# Editing a nanobody against a DUF971 domain-containing protein

The target was a DUF971 domain-containing protein from a Dehalococcoidia bacterium.

Target sequence: MPHDNTISAIALNDGAVTITWADDTVSTLSAQYLRVNCACAECVEEWTNRKLLDPATVPTNLQAEDYLMVGKYAVQFLWSDGHYTGIYPFDMLRSLVDRQAASG

Starting nanobody, numbered sequentially rather than by an antibody scheme: DVQLVESGGGLVQPGGSLRLSCAYSGSVSKIKIIDWYRQAPGKERELVAGIQRLRRYGADSTNYADSVKGRFTISRDSAKNTVYLQMNSLKPEDTAVYYCNAVAMTSRGIGPYWGQGTQVTVSS

A model of the two together, with the target as the first chain:
């Protein structure tokens, strides 16, 4: 069965992104955490998956400045450090939520 | 969508000054960042300076490549829908095609729109 991680709403909070899923559950992700985990070609080498982004360069006060839904399957964010090339599939966002919860 | 037209390039002697203009039009309210890039022959395109409008405080954030800090100044005139790059103390190493780039929130996504470029040549 396909996993349905449809997102119904996104809110941009101080230093955080709040996701409302289609089943009405709510998840909150730190903006810094999302930014550090960007998988775009500027942040991760496509062939090797080597991390190109140095996490130390991501400010602790990073903000999500804006977002757009990409089709019905992903979110694109504009960050306060000017980065915008990251596209986060809904399944990826669910995985990041699970990983953030396990860490802490 | 967004259109960008650069102007102000030319030939200048070392130590001289030029002011580049990037006039933007179309979905102007959706533009969040205007950057200047440059590309010298045989080199990759590099960021020179950028100006980003931050939603939380209504202020612009500016940034500069280390190679141009103290010599170049980026500024915005919102009434004229234009971003300027004031380039002082020009060096031969500044010779390049300068491109204006806008990052905008449009119906086609968050992404870049590029101008056609303007040539700057610093030569004695």
């Amino acid at each position: 069965m396909p996993h349905d991680n449809t997102i119904s709403a996104i809110a941009l909070n101080d230093g955080a992104v709040t996701i409302t899923w289609a089943d009405d559950t709510v998840s909150t992700l730190s903006a810094q955490y999302l930014r550090v985990n960007c998988a775009c070609a500027e942040c991760v080498e496509e062939w090797t998956n080597r991390k190109l982004l140095d996490p130390a360069t991501v400010p602790t006060n990073l903000q999500a400045e804006d977002y757009l839904m990409v089709g019905k399957y992903a979110v694109q964010f504009l960050w306060s450090d000017g980065h915008y090339t990251g596209i986060y599939p809904f399944d990826m966002l669910r995985s990041l939520v699970d990983r953030q919860a396990a860490s802490g | 969508d967004v259109q960008l037209v650069e102007s102000g390039g030319g030939l200048v002697q070392p130590g001289g000054s030029l002011r580049l203009s990037c006039a933007y039009s179309g979905s102007v309210s959706k533009i969040k960042i205007i950057d200047w890039y440059r590309q010298a022959p045989g080199k990759e395109r590099e960021l020179v300076a950028g100006i980003q409008r931050l939603r939380r405080y209504g202020a612009d954030s500016t940034n500069y490549a280390d190679s141009v800090k103290g010599r170049f100044t980026i500024s915005r005139d919102s009434a004229k829908n234009t971003v300027y790059l004031q380039m002082n103390s020009l060096k031969p190493e500044d010779t390049a095609v300068y491109y204006c780039n806008a990052v905008a929130m449009t119906s086609r996504g968050i992404g870049p729109y590029w101008g056609q470029g303007t040539q700057v040549t610093v030569s004695s």

However plausible they seem, the structures and binding effects here were all computed, not measured.

## The CDR2 loop

Due to R55I, the first candidate's predicted interaction was severely undermined relative to the starting design, which served as the reference. The binder's R55 had hydrogen-bonded to target E65 through its own backbone, and the variant could not be placed reliably. Isoleucine has the same backbone groups, so its branched side chain may have disturbed the loop's shape.

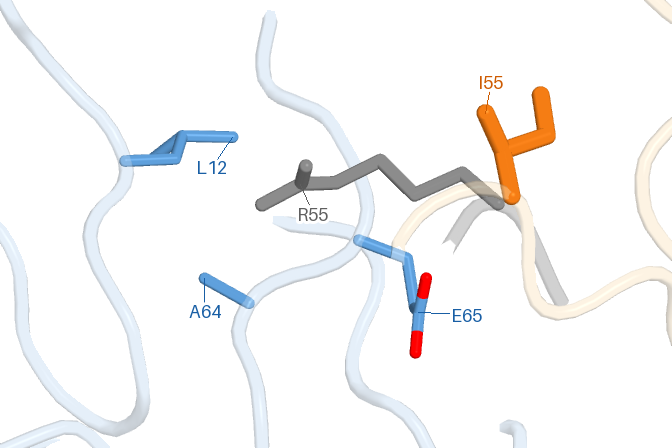
R55I near target L12, A64 and E65, with the old side chain in gray, the new one in orange and target residues in blue. Only one of the repeated predictions is pictured each time, with dashes for its possible hydrogen bonds; the text goes by what most predictions agree on, which may be fewer bonds.

Carrying Q52T and L54Q, the nanobody was predicted to be a much weaker binder than the reference. Its Q52 had hydrogen-bonded to the backbone of target W79 and G82, while its L54 lay against target E65 and S80. No dependable complex emerged. Threonine may have been too short, or glutamine a poor fit, but their effects could not be separated.

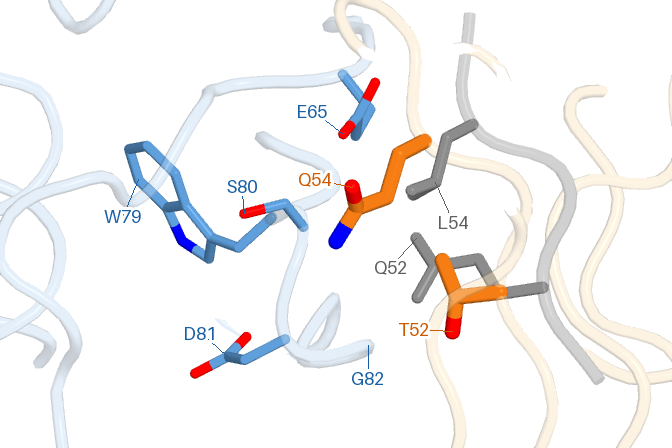
Q52T and L54Q beside target E65, W79, S80, D81 and G82.

## CDR3 against the target's strands

With I110S, the modelled interaction was disfavoured. The binder's I110 had nestled among target Y67, L68, Q76, F77, L78 and Y84, with a main-chain hydrogen bond to Q76. The variant's placement was uncertain, but a small, polar serine presumably could not cover this largely hydrophobic patch.

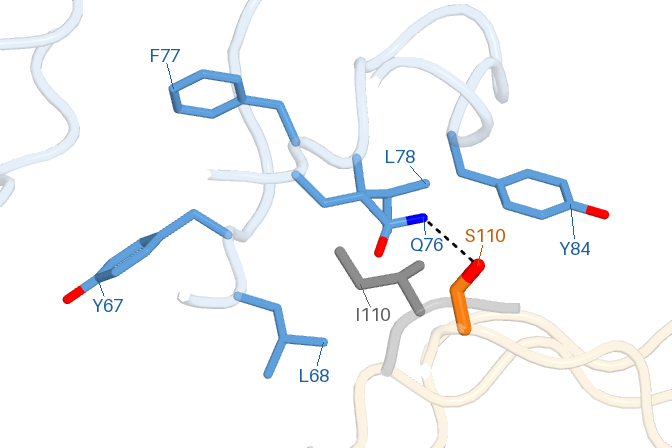
I110S among target Y67, L68, Q76, F77, L78 and Y84.

The binder bearing Q52R and I110M was expected to stick to the target less well than the reference. This candidate altered both the hydrogen bonder in CDR2 and the hydrophobic anchor in CDR3. With no trustworthy bound structure, it could not show which edit was responsible.

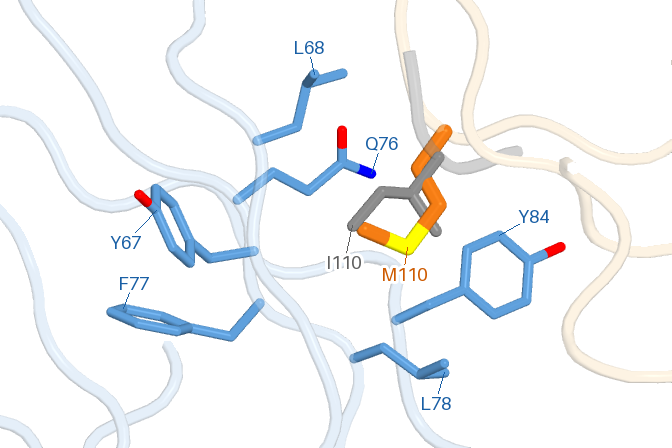
The I110M edit of this pair, with target Y67, L68, Q76, F77, L78 and Y84.

Due to I110M alone, the computed interaction was greatly weakened, and the binding geometry was again unresolved. Methionine is hydrophobic but longer and more flexible than isoleucine, so the patch seemed to select for shape as well as greasiness. The milder loss in the previous candidate hinted that Q52R had partly compensated.

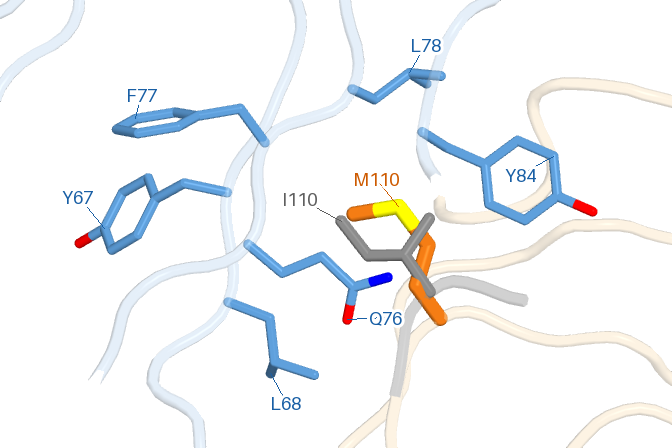
I110M alone, facing target Y67, L68, Q76, F77, L78 and Y84.

## CDR1 and the surface around target Y84

Carrying V28T, the nanobody was predicted to bind about as well as the reference. Neither valine nor the similarly sized threonine made lasting contact with the target, which probably explains why the added hydroxyl mattered so little. The edit was not kept.

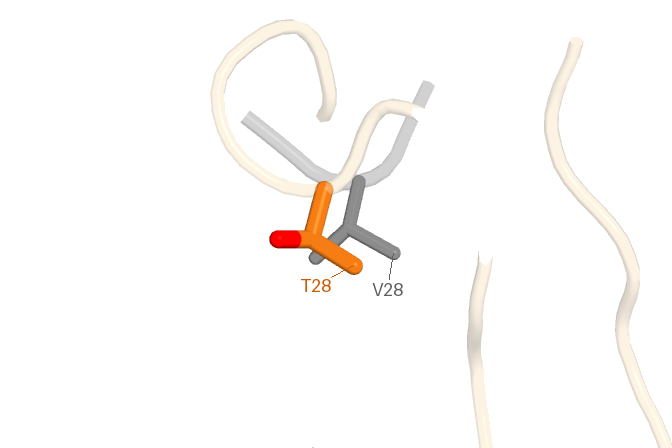
V28T in CDR1, with no target residue near enough to draw.

In the K32G variant, predicted binding was strongly disfavoured. The binder's K32 had formed a salt bridge with target D66 and leaned on target L78, a job suited to lysine's charged tip and hydrocarbon stem. Glycine offers neither and may also have loosened the loop. No clear binding mode was found.

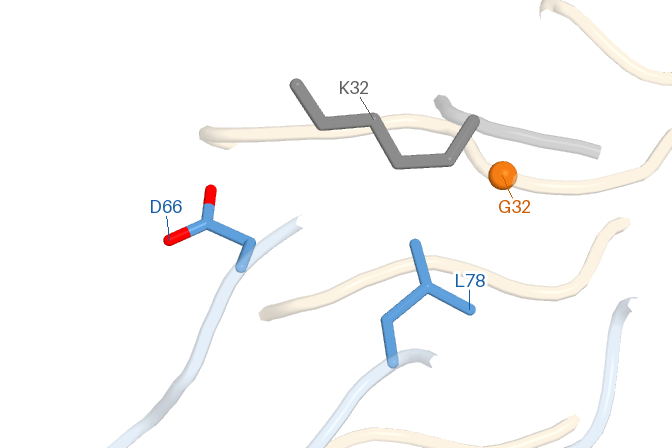
K32G next to target D66 and L78.

The binder bearing I33Y and G111N was modelled as holding on less well than the reference. Its I33 had rested on target G82, and its G111 had only grazed target Y84. Both replacements add bulk, so crowding was plausible, but the complex was too uncertain to blame either.

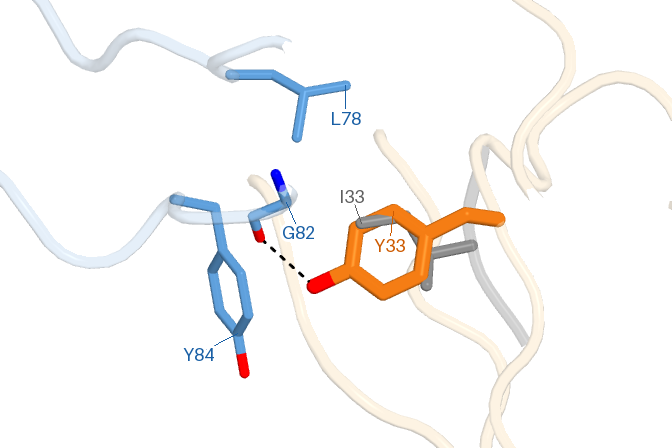
I33Y with target L78, G82 and Y84.

Due to V103D, the predicted interaction was badly undermined. The binder's V103 had sat against target Y84, and the variant found no convincing fit. A carboxylate is costly to strip of water, and this aromatic surface probably offered little in return.

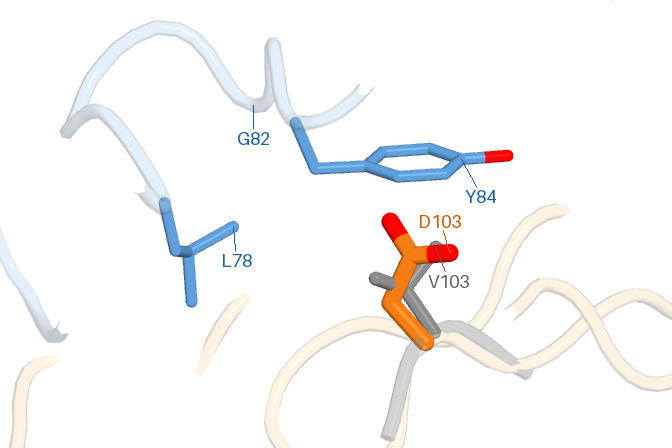
V103D laid onto the earlier design's pose, with target L78, G82 and Y84.

## CDR2 near target D14, and the other loops

Carrying R56L and Y57L, the nanobody was predicted to be a stronger binder, and it became the reference. Its L56 kept the arginine's contacts with target D14 and Q63, while position 57 had no consistent contact before or after. The gain appeared next door, where binder R55 now touched target L12 and hydrogen-bonded to the backbone of target N13. The loop may have settled more snugly, though neither edit could be credited alone.

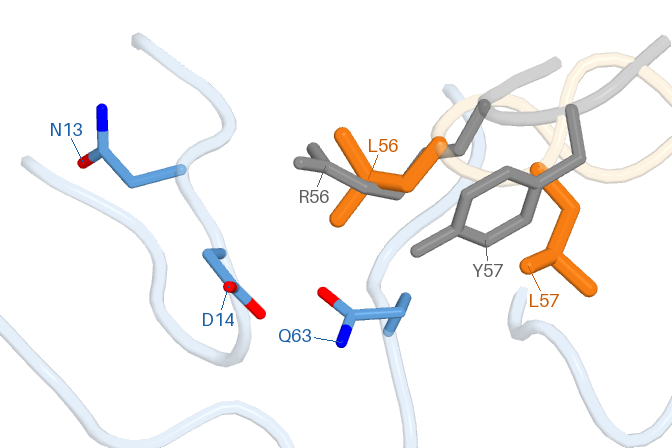
R56L and Y57L near target N13, D14 and Q63.

With I33K and T106V, the computed interaction was heavily disfavoured relative to this new reference. Binder I33 had contacted target G82, and binder T106 had just brushed target L68. The variant had no well-defined placement. A charge at a nonpolar contact could have been the trouble, as could the loss of threonine's hydroxyl.

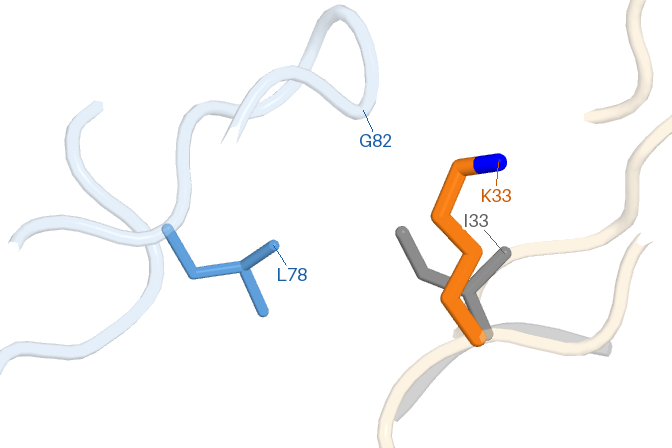
I33K beside target L78 and G82.

The binder bearing L54Y and L56Y was expected to stick far worse than the reference. Its L54 had lain against target E65 and S80, and its L56 against target D14 and Q63. The aromatic rings may have been too large for these spots, although there was no reliable structure to confirm a clash at either.

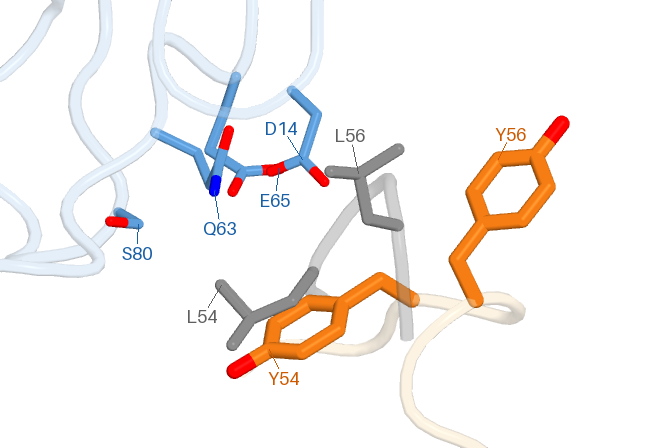
L54Y and L56Y laid onto the earlier design's pose, with target D14, Q63, E65 and S80.

## CDR2 near target E65 and D81

R53Y left the predicted interaction essentially undisturbed. Arginine and tyrosine each made only glancing contact with target E65, suggesting that the positive charge had contributed little despite the nearby acid. The reference kept R53.

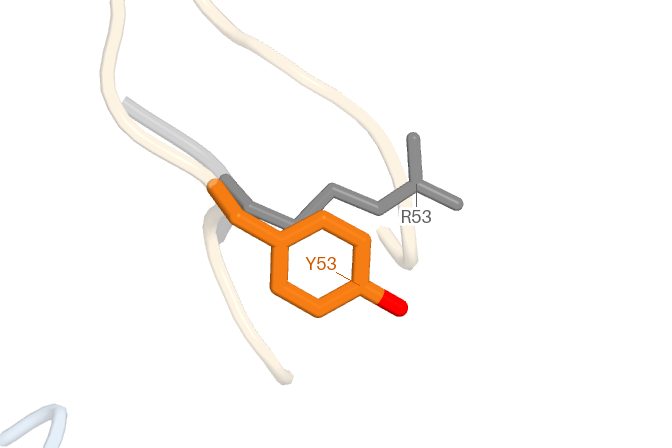
R53Y in CDR2, with no target residue within drawing distance.

Carrying Q52R, this time with I110 intact, the nanobody was computed to bind more strongly than the reference, and the edit was carried forward. Glutamine's hydrogen bonding to the backbone of target W79 and G82 gave way to an arginine bond to the backbone of target D81. The longer donor may have reached this loop more comfortably. The local acidity could also have helped, though no salt bridge appeared.

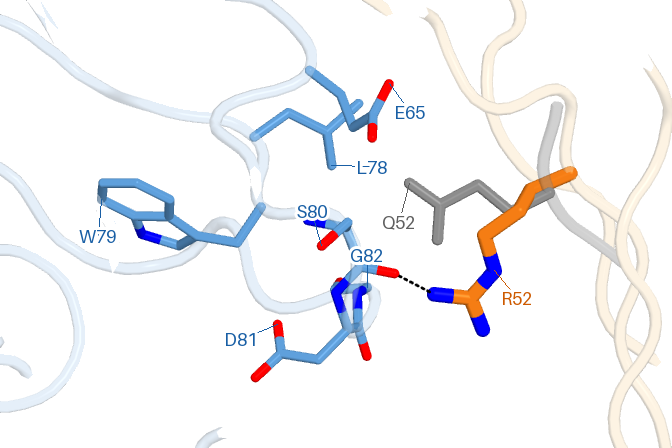
Q52R with target E65, L78, W79, S80, D81 and G82.

## The edges of the CDR3 contact

In the candidate with R53L and P112T, modelled binding was sharply disfavoured. Binder R53 had only skimmed target E65, whereas binder P112 had pressed against target Y84. The variant could not be positioned with confidence. Losing proline's ring and rigidity was a tempting explanation, since position 53 had tolerated tyrosine, but neither edit was tested alone.

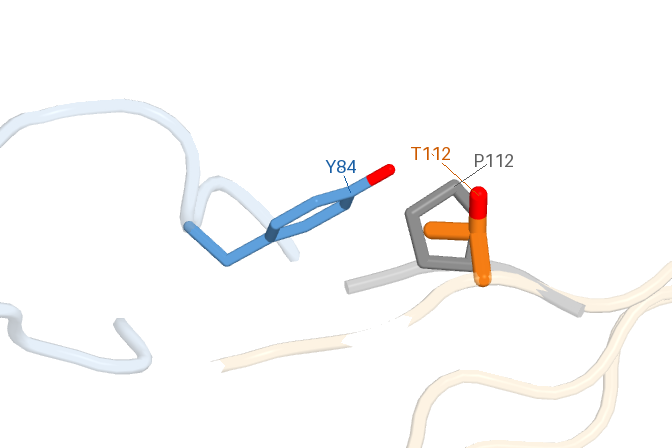
P112T beside target Y84.

The binder bearing G111L was predicted to stick better than the reference and took its place. Glycine had lightly touched target Y84, and leucine made no steady contact at all, so the contacts did not explain the gain. Possibly a less flexible backbone steadied the binder's neighbouring I110 and P112.

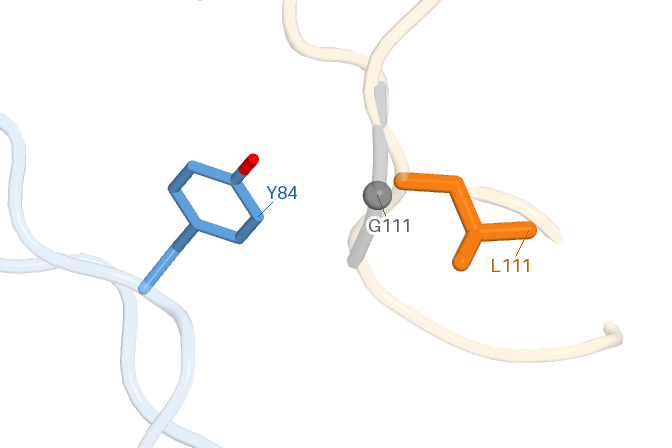
G111L near target Y84.

Due to T106L, the computed interaction was greatly undermined, leaving no credible bound arrangement. Binder T106 had made only marginal contact with target L68, too little to account for such a loss. Its small size or its hydroxyl may have supported the shape of CDR3, which would also fit the earlier result with the pair that included T106V.

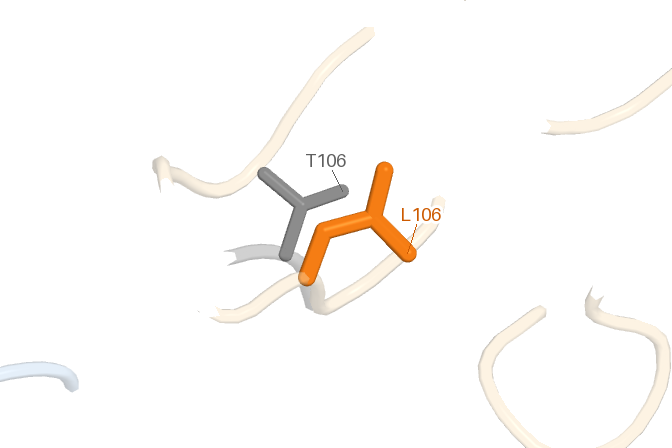
T106L in CDR3, with no target residue close enough to show.

## CDR2 along target L12, E65 and S80

Carrying R53I and R55H, the nanobody was predicted to be a far weaker binder than the reference. By then its R55 hydrogen-bonded to the backbone of target L12, N13 and A64, lay against L12, and bonded through its own backbone to target E65. H55 held none of these contacts, and I53 lost the faint touch on E65.

Elsewhere, binder L54 left target S80 and binder L56 left target D14, although binder R52 picked up S80. Histidine probably lacked arginine's reach, but R53I may have shared in the rearrangement.

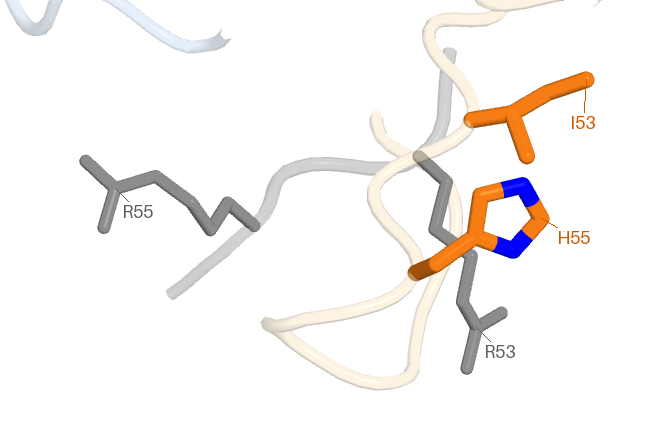
R53I and R55H, with the old binder laid onto the new pose and no target residue near enough to draw.

With R53Y and L54K, the predicted interaction was favoured over the reference, and both edits were kept. Binder Y53 still only grazed target E65. Binder K54 traded leucine's contacts with target E65 and S80 for a hydrogen bond to the S80 backbone, and binder R55 gained side-by-side contact with E65. Since R53Y had been neutral in an earlier reference, lysine was the likelier contributor, perhaps because a long, positive donor suited this acidic surface.

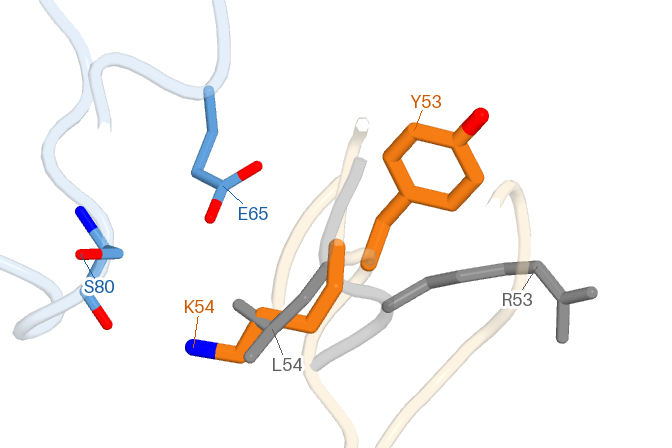
R53Y and L54K with target E65 and S80.

## The interface as a whole

That last candidate was the best overall. It carried Q52R, R53Y, L54K, R56L, Y57L and G111L, had a confidently modelled interface, and was predicted to bind far better than the starting design.

Final sequence: DVQLVESGGGLVQPGGSLRLSCAYSGSVSKIKIIDWYRQAPGKERELVAGIRYKRLLGADSTNYADSVKGRFTISRDSAKNTVYLQMNSLKPEDTAVYYCNAVAMTSRGILPYWGQGTQVTVSS

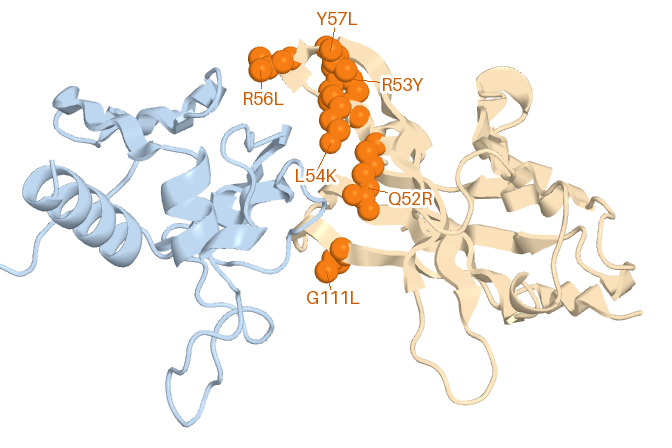
The final complex, with the target in pale blue, the binder in pale orange and side chains that differ from the start as orange spheres.

On the target's strands and around its Y84, the predictions favoured closely fitting nonpolar side chains. Binder I110 covered target L68, Q76, F77, L78 and Y84, and binder V103 and P112 also met Y84. Binder M105, never edited, lay across target D66, Y67 and L68. In CDR1, they favoured keeping K32 for its salt bridge to target D66 and I33 against target G82.

In CDR2, the predictions favoured long, positive donors able to reach the target's backbone: R52 to target D81, K54 to target S80, and R55 to target L12, N13 and A64. Leucine was enough at binder position 56 to cover target D14 and Q63, and it was also preferred to glycine at 111 despite making no steady contact.

The predictions argued against serine or methionine at binder position 110, aspartate at 103, glycine at 32, leucine at 106 and replacing R55. Tyrosine or lysine at 33, tyrosines at 54 and 56, and threonine at 112 also looked risky, although that evidence came only from paired edits.